Biochemist: What are we starting with?

The target, a peptidylprolyl isomerase from Ecdysozoa: MSVEIETMSEGDKSTFPKDGQKVSCHYVLTLQNGKKVDSSRDRGRPFQFTMGKNEVIKGWENGLARMSVGQRAKVTIQPDMGYGSHGVPGCIPPNSVLTFDIELLRVD

The binder, a nanobody: EVQLVESGGGQVETGGSLRLSCQASGSTFSLFNMAWFRQRPGKEREFVATIKSSDGSTTYGSSVKGRFTISRDNAKSTVYLQMNSLKPEDTAVYYCYAANSVRESWGQGTQVTVSS

A model of the two together, with the target as the first chain:
């Protein structure tokens, strides 16, 4: 599947992000070759976005909708739900599979 | 969310120069890698140039290397594309692009037409 989730730590299994809600999370992005591209943990503060507003790539909206508060998971995103054939020049190569370590901290 | 607005497009003669600007609004501009892509008539969108947020390093497509220069001004939330020695094959819609590890945004494009 284009977005696969492997749970590392379970969440509350009841509070899932819905469209319009603000999500707070930590993430680390690693490429398939093991290179760490970015980390909110290195910056020392959570990343925030609003669900359903196209503020993040498609794989994130799909993945976060399937995670509950407190859950930490490895979220593997195929290029069609990530940055496709254009990639992020200088950062993410074309047609990259993205591996995110995401911890969902809070909703709303 | 980041909104991108390109400007500076227009018509110019072969051998001429043109400077494109892309103004960003919304999120923190300094955290985004910025790039220019273009779509020539009948072709797919292709990479032109990029400038990294982390160290300001630049990379260019082979067809524009040596002629185009990308730069950024974080204080003005603006990225530029200086286009020199323009050729008819540079005729295209030029798109500003911003991305980081979790977000991307595209401008609506600005037309550049190079007359012979």
């Amino acid at each position: 599947m284009s977005v696969e989730i492997e749970t590392m730590s379970e969440g509350d299994k009841s509070t899932f992000p819905k469209d319009g809600q603000k999500v707070s999370c930590h993430y680390v992005l690693t490429l398939q070759n093991g290179k760490k591209v970015d980390s909110s943990r290195d910056r020392g503060r959570p990343f925030q976005f609003t669900m359903g507003k196209n503020e993040v790539i498609k794989g994130w909206e799909n993945g976060l909708a399937r995670m509950s508060v407190g859950q930490r998971a490895k979220v593997t995103i195929q290029p069609d739900m990530g940055y496709g054939s254009h990639g992020v020049p200088g950062c993410i190569p074309p047609n990259s599979v993205l591996t995110f370590d995401i911890e969902l901290l809070r909703v709303d | 969310e980041v909104q991108l607005v390109e400007s500076g497009g227009g018509q110019v003669e072969t051998g001429g120069s043109l400077r494109l600007s892309c103004q960003a609004s919304g999120s923190t501009f300094s955290l985004f890698n910025m790039a220019w892509f273009r779509q020539r008539p009948g072709k797919e969108r292709e990479f032109v140039a990029t400038i990294k947020s982390s160290d300001g390093s630049t990379t260019y497509g082979s067809s524009v290397k040596g002629r185009f220069t990308i730069s950024r001004d974080n204080a003005k939330s603006t990225v530029y594309l200086q286009m020199n020695s323009l050729k008819p094959e540079d005729t295209a819609v030029y798109y500003c692009y911003a991305a980081n590890s979790v977000r991307e945004s595209w401008g609506q494009g600005t037309q550049v037409t190079v007359s012979s």

Structural biologist: All structures and outcomes here are computed, not measured, and numbering runs sequentially along each chain. The binder's CDR3 sets V102 among the target's aromatic Y27, F47, W60 and F100, while S101 hydrogen-bonds to target Y27 and D38. Binder F37, F47, T50, Y97 and W106 meet the target loop around H86 and P89.

Biochemist: Is there any binding benefit from N33S+E104V?

Structural biologist: None. It's a large predicted liability. N33 in CDR1 grazed the target loop, and E104 in CDR3 lay against target Y83. The variant has no reliable docked position, and either swap could be responsible.

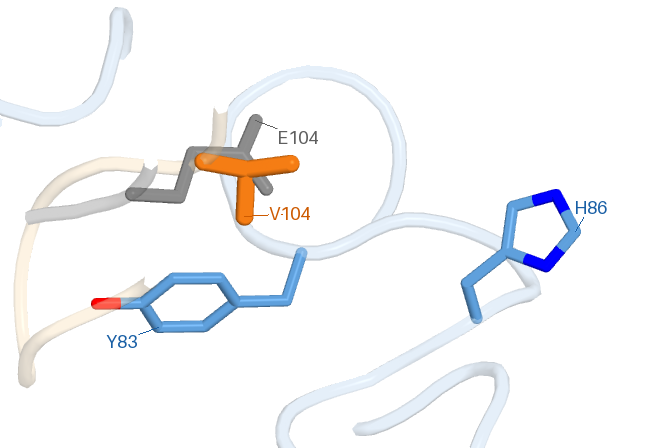
E104V near target Y83 and H86, with the old side chain gray, the new one orange and target residues blue. Only one of the repeated predictions is pictured each time, with dashes for its possible hydrogen bonds; the text goes by what most predictions agree on, which may be fewer bonds.

Biochemist: Is the V102T variant a stronger binder?

Structural biologist: Yes, it's predicted to be stronger. Threonine keeps the backbone hydrogen bonds to target I57 and Y83 and still nestles against Y27, F47 and W60, though no longer F100. Its valine-like shape probably preserves the fit, but the contacts don't explain the gain. This becomes the parent sequence.

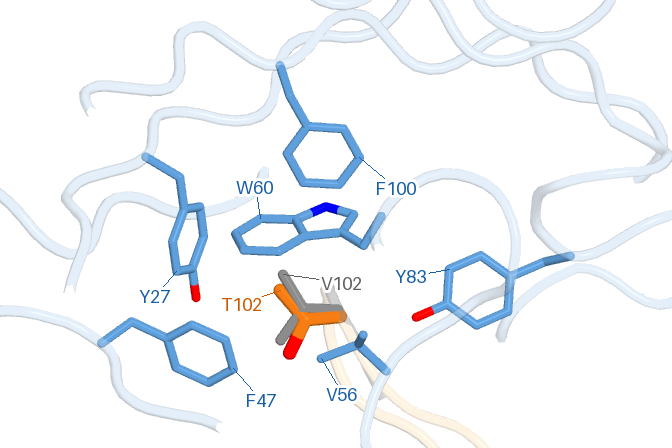
V102T among target Y27, F47, W60, Y83 and F100.

Biochemist: Does A35L+T50I+Y97W gain or lose affinity against that parent?

Structural biologist: It loses a great deal of predicted affinity. L35 in CDR1 presses closer to target P89, while I50 in CDR2 pulls back. W97 in CDR3 gives up tyrosine's hydrogen bonds to target H86 and G87. The added bulk may displace that loop.

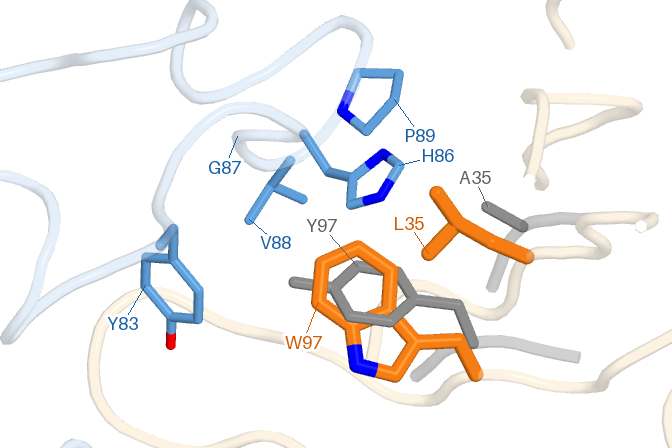
Y97W and A35L beside target Y83 and H86 through P89.

Biochemist: Is the binder improved by T28D?

Structural biologist: It appears not; predicted binding is unchanged. Neither side chain makes lasting target contact from this CDR1 position. The parent keeps T28.

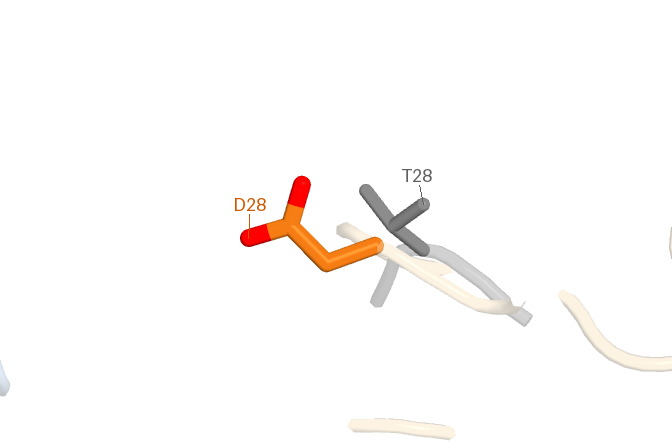
T28D, with no target residue close enough to draw.

Biochemist: Any benefit from Y97Q+S101I?

Structural biologist: None. It's a severe predicted liability, with no dependable pose. Glutamine removes the ring lying against target H86 and P89, and isoleucine lacks serine's hydroxyl for bonding to target Y27 and D38. Either loss could matter.

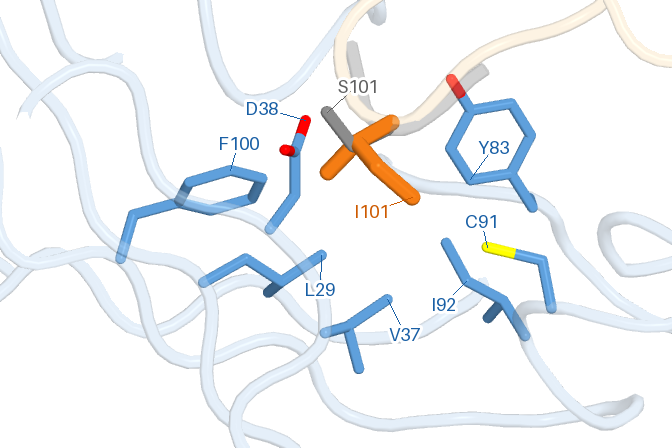
S101I near target L29, D38 and Y83.

Biochemist: Is the K52R variant stronger?

Structural biologist: No, it's predicted to bind about as well. In CDR2, arginine rests on target G90, which lysine only brushed, but binder E104 loses a hydrogen bond to target H86. The parent stays.

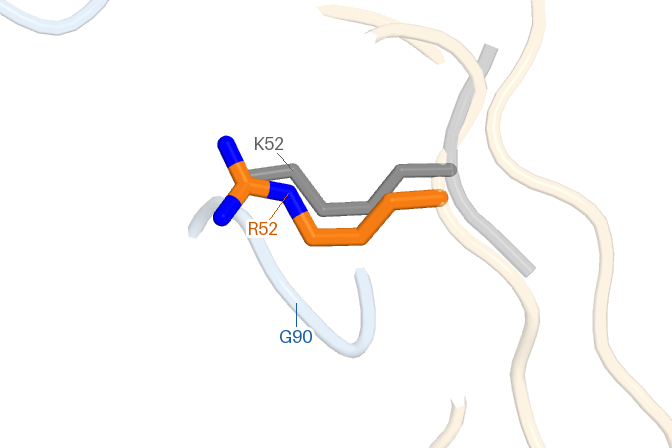
K52R beside target G90.

Biochemist: Does S101Y+T102Y gain or lose affinity?

Structural biologist: It loses predicted affinity heavily, and no convincing complex forms. Serine and threonine fitted against target D38 and the aromatic pocket, where tyrosines probably lack room.

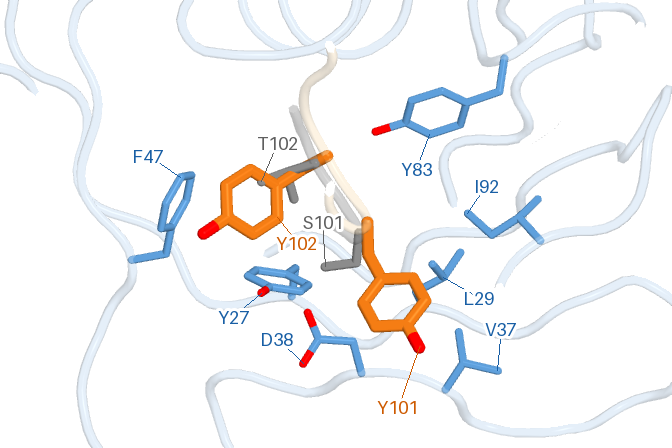
T102Y and S101Y near target Y27, D38, F47 and Y83.

Biochemist: Is the binder improved by T28D+N100T?

Structural biologist: It appears so; predicted binding improves. D28 still makes no steady contact. T100 in CDR3 keeps the backbone hydrogen bond to target Y83, and neighboring T102 now reaches target F100. Since T28D alone was neutral, N100T is the likely contributor, perhaps by shaping CDR3. Both swaps enter the parent sequence.

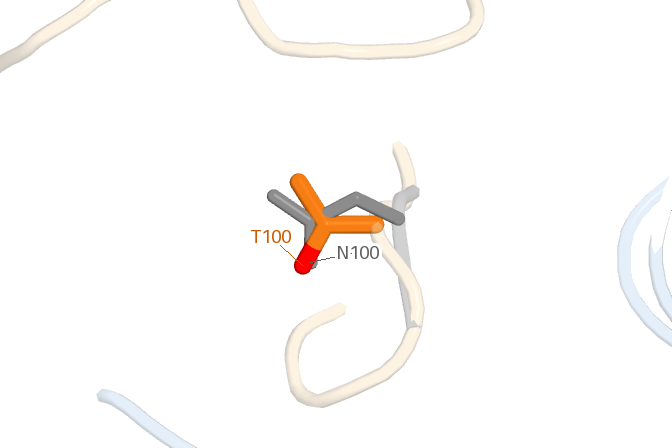
N100T, with no target residue close enough to draw.

Biochemist: Any binding benefit from R103I?

Structural biologist: None. It's a predicted liability. Isoleucine at this CDR3 position still touches target F47 and E55, but loses V56 and arginine's hydrogen bond to the Q48 backbone. A long hydrogen-bond donor seems better suited here.

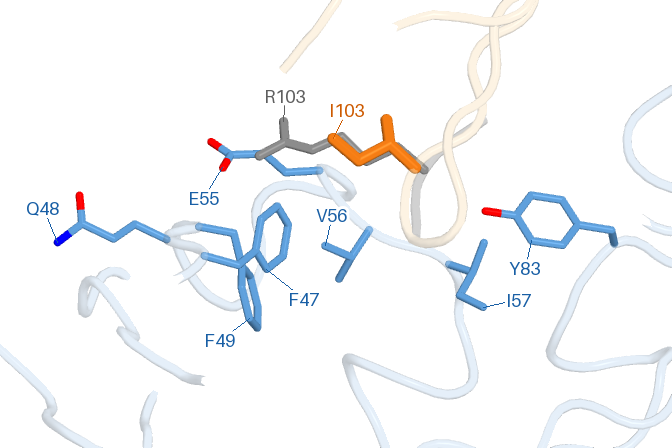
R103I near target F47, Q48, E55 and V56.

Biochemist: Is the G56F variant stronger?

Structural biologist: No, it should bind about as well. This CDR2 position stays clear of the target even with a ring attached. The swap isn't kept.

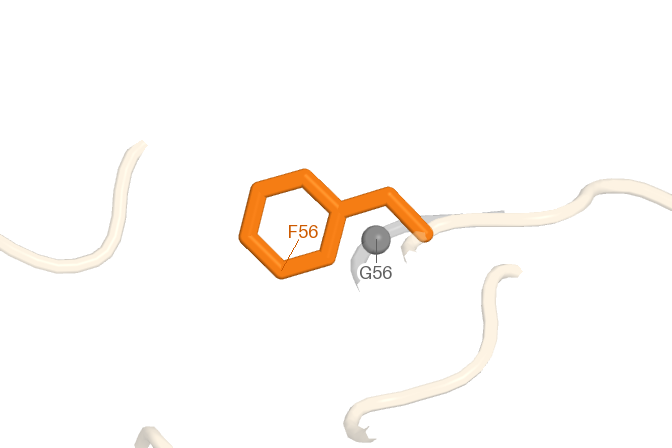
G56F, with no target residue close enough to draw.

Biochemist: Does Y97W alone gain or lose affinity?

Structural biologist: It loses predicted affinity sharply. Tryptophan lies against target V88 and P89, but gives up H86 and the hydrogen bond to the G87 backbone. Binder K52 gains a bond to target G90, evidently not enough. Tyrosine's shape and hydroxyl seem to suit this loop better.

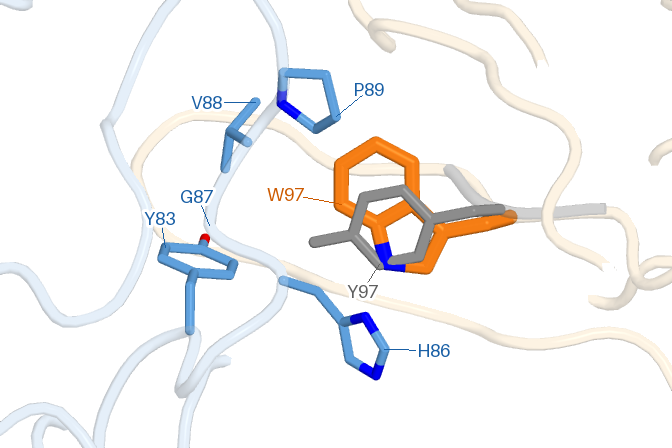
Y97W beside target H86, G87, V88 and P89.

Biochemist: Is the binder improved by A35F+A99Q?

Structural biologist: It appears not; predicted binding worsens greatly, leaving no trustworthy pose. A35 skimmed target P89, and A99 in CDR3 sat against V88. Larger side chains may crowd the loop.

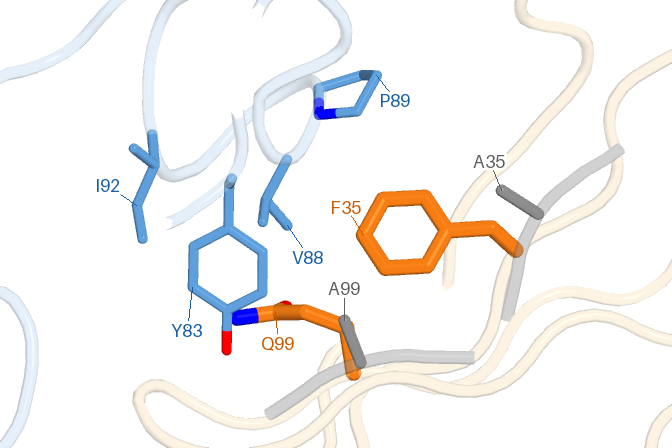
A99Q and A35F near target Y83, V88, P89 and I92.

Biochemist: Any benefit from L31S+K52R+A99G?

Structural biologist: Yes, a predicted benefit. Position 31 in CDR1 remains out of contact, R52 rests on target G90, and G99 eases off V88. Binder N33 now hydrogen-bonds to the target's P89 backbone, A35 meets P89, and Y97 reaches V88, although CDR3 loses contacts with target V56, Y83 and F100. Removing a methyl may let the loop settle closer, but this trial can't assign credit, and K52R alone was neutral earlier. All three join the parent sequence.

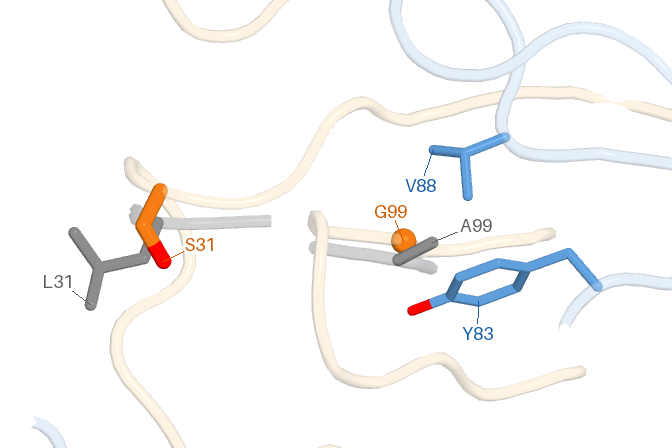
A99G and L31S, with target Y83 and V88.

Biochemist: Is N33D+T50L+R52I a stronger binder?

Structural biologist: No, it's predicted to be far weaker. L50 still touches target P89, but D33 loses the hydrogen bond to its backbone, and I52 no longer reaches G90. Aspartate can't donate that bond as asparagine can, which may contribute.

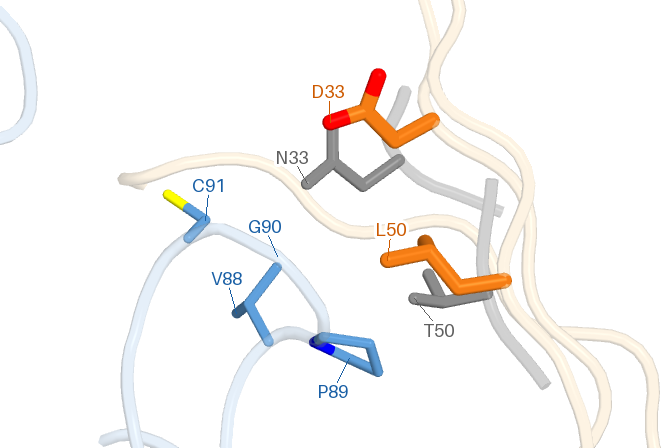
T50L and N33D beside target V88 through C91.

Biochemist: Does T50I+Y97F gain or lose affinity?

Structural biologist: It loses much of its predicted affinity. I50 keeps contact with target P89. F97 holds H86 and V88 but loses P89 and, lacking a hydroxyl, the G87 bond. Binder N33, A35 and R52 also slip from their loop contacts. The missing hydroxyl is a plausible cause, though not isolated here.

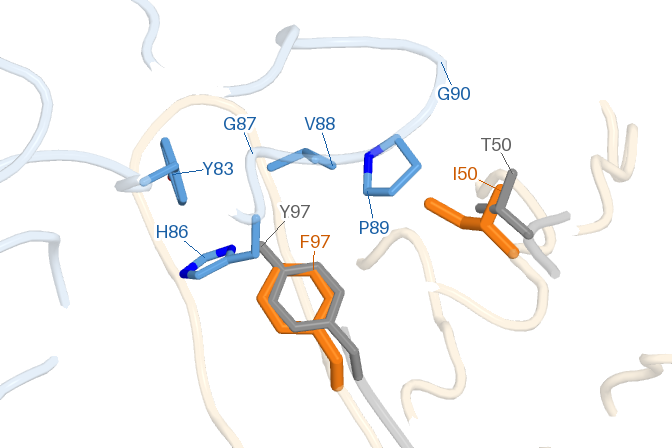
Y97F and T50I beside target Y83 and H86 through G90.

Biochemist: Is the binder improved by M34L+G56L?

Structural biologist: It appears not; nothing changes in predicted binding. Neither position, in CDR1 and CDR2 respectively, engages the target before or after. The parent stands.

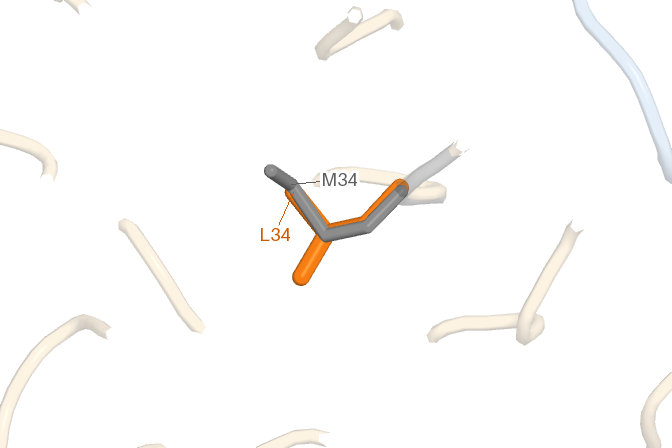
M34L, with no target residue close enough to draw.

Biochemist: Any benefit from T50P+Y97K?

Structural biologist: None. It's a major predicted liability, with no credible pose. Both original residues supported target P89. Proline may distort the binder's strand, and lysine replaces a ring with a flexible, charged chain.

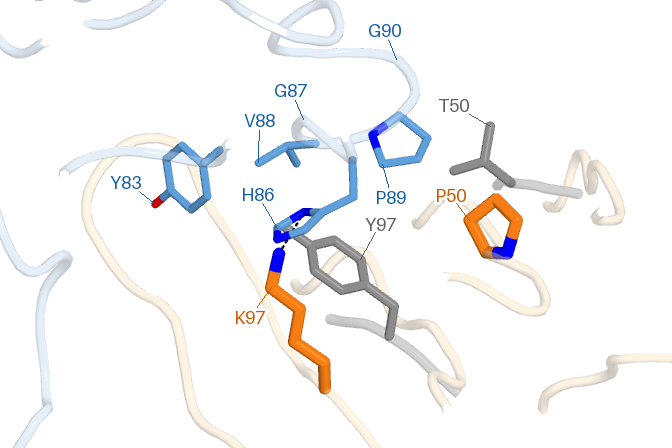
Y97K and T50P near target Y83 and H86 through G90.

Biochemist: Is A35L+Y97H+E104R stronger?

Structural biologist: No, it's predicted to be much weaker, without a settled binding mode. Leucine adds bulk by target P89, histidine is shorter than the tyrosine that reached G87, and arginine reverses the charge of a hydrogen-bond partner of target H86. Their effects can't be separated.

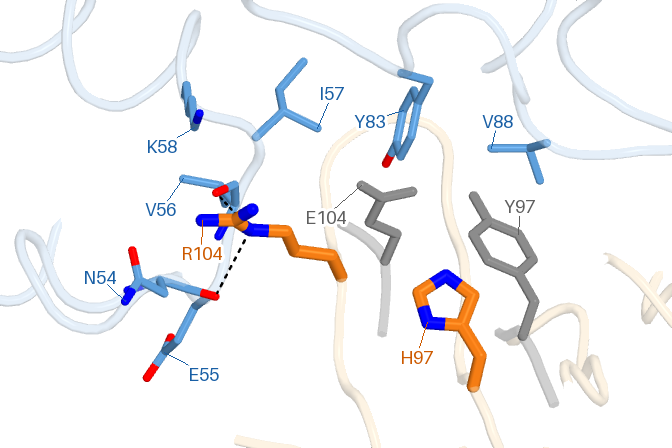
E104R and Y97H near target E55, K58, Y83 and V88.

Biochemist: Which design comes out best?

Structural biologist: The one carrying T28D+L31S+K52R+A99G+N100T+V102T. Its modelled interface is confident, and its predicted binding is far better than the starting design's.

Its sequence: EVQLVESGGGQVETGGSLRLSCQASGSDFSSFNMAWFRQRPGKEREFVATIRSSDGSTTYGSSVKGRFTISRDNAKSTVYLQMNSLKPEDTAVYYCYAGTSTRESWGQGTQVTVSS

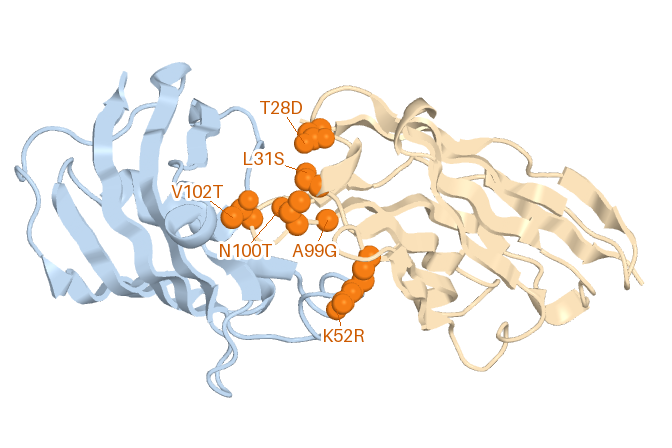
The final complex, target pale blue and binder pale orange, with side chains that differ from the start as orange spheres.

Biochemist: So what does this target want from a binder?

Structural biologist: The predictions favor a compact CDR3 tip whose backbone bonds to target I57 and Y83. That means threonine at 102 in the aromatic pocket, threonine at 100, and a small hydroxyl-bearing residue at 101 for target Y27 and D38. Arginine at 103 reaches the target's backbone, and glutamate at 104 meets Y83 and H86.

Against the target's H86 to G90 loop, they favor tyrosine at 97; every variant replacing it fared far worse. Binder F37, F47 and W106 add aromatic surfaces, N33 a hydrogen-bond donor and R52 reach, while positions 35, 50 and 99 stay small.

They argue against bulk at those small positions or at 101 and 102, and against stripping out polar contacts, though most of that evidence comes from combined swaps. The swaps tried at 28, 34 and 56 offer little predicted gain.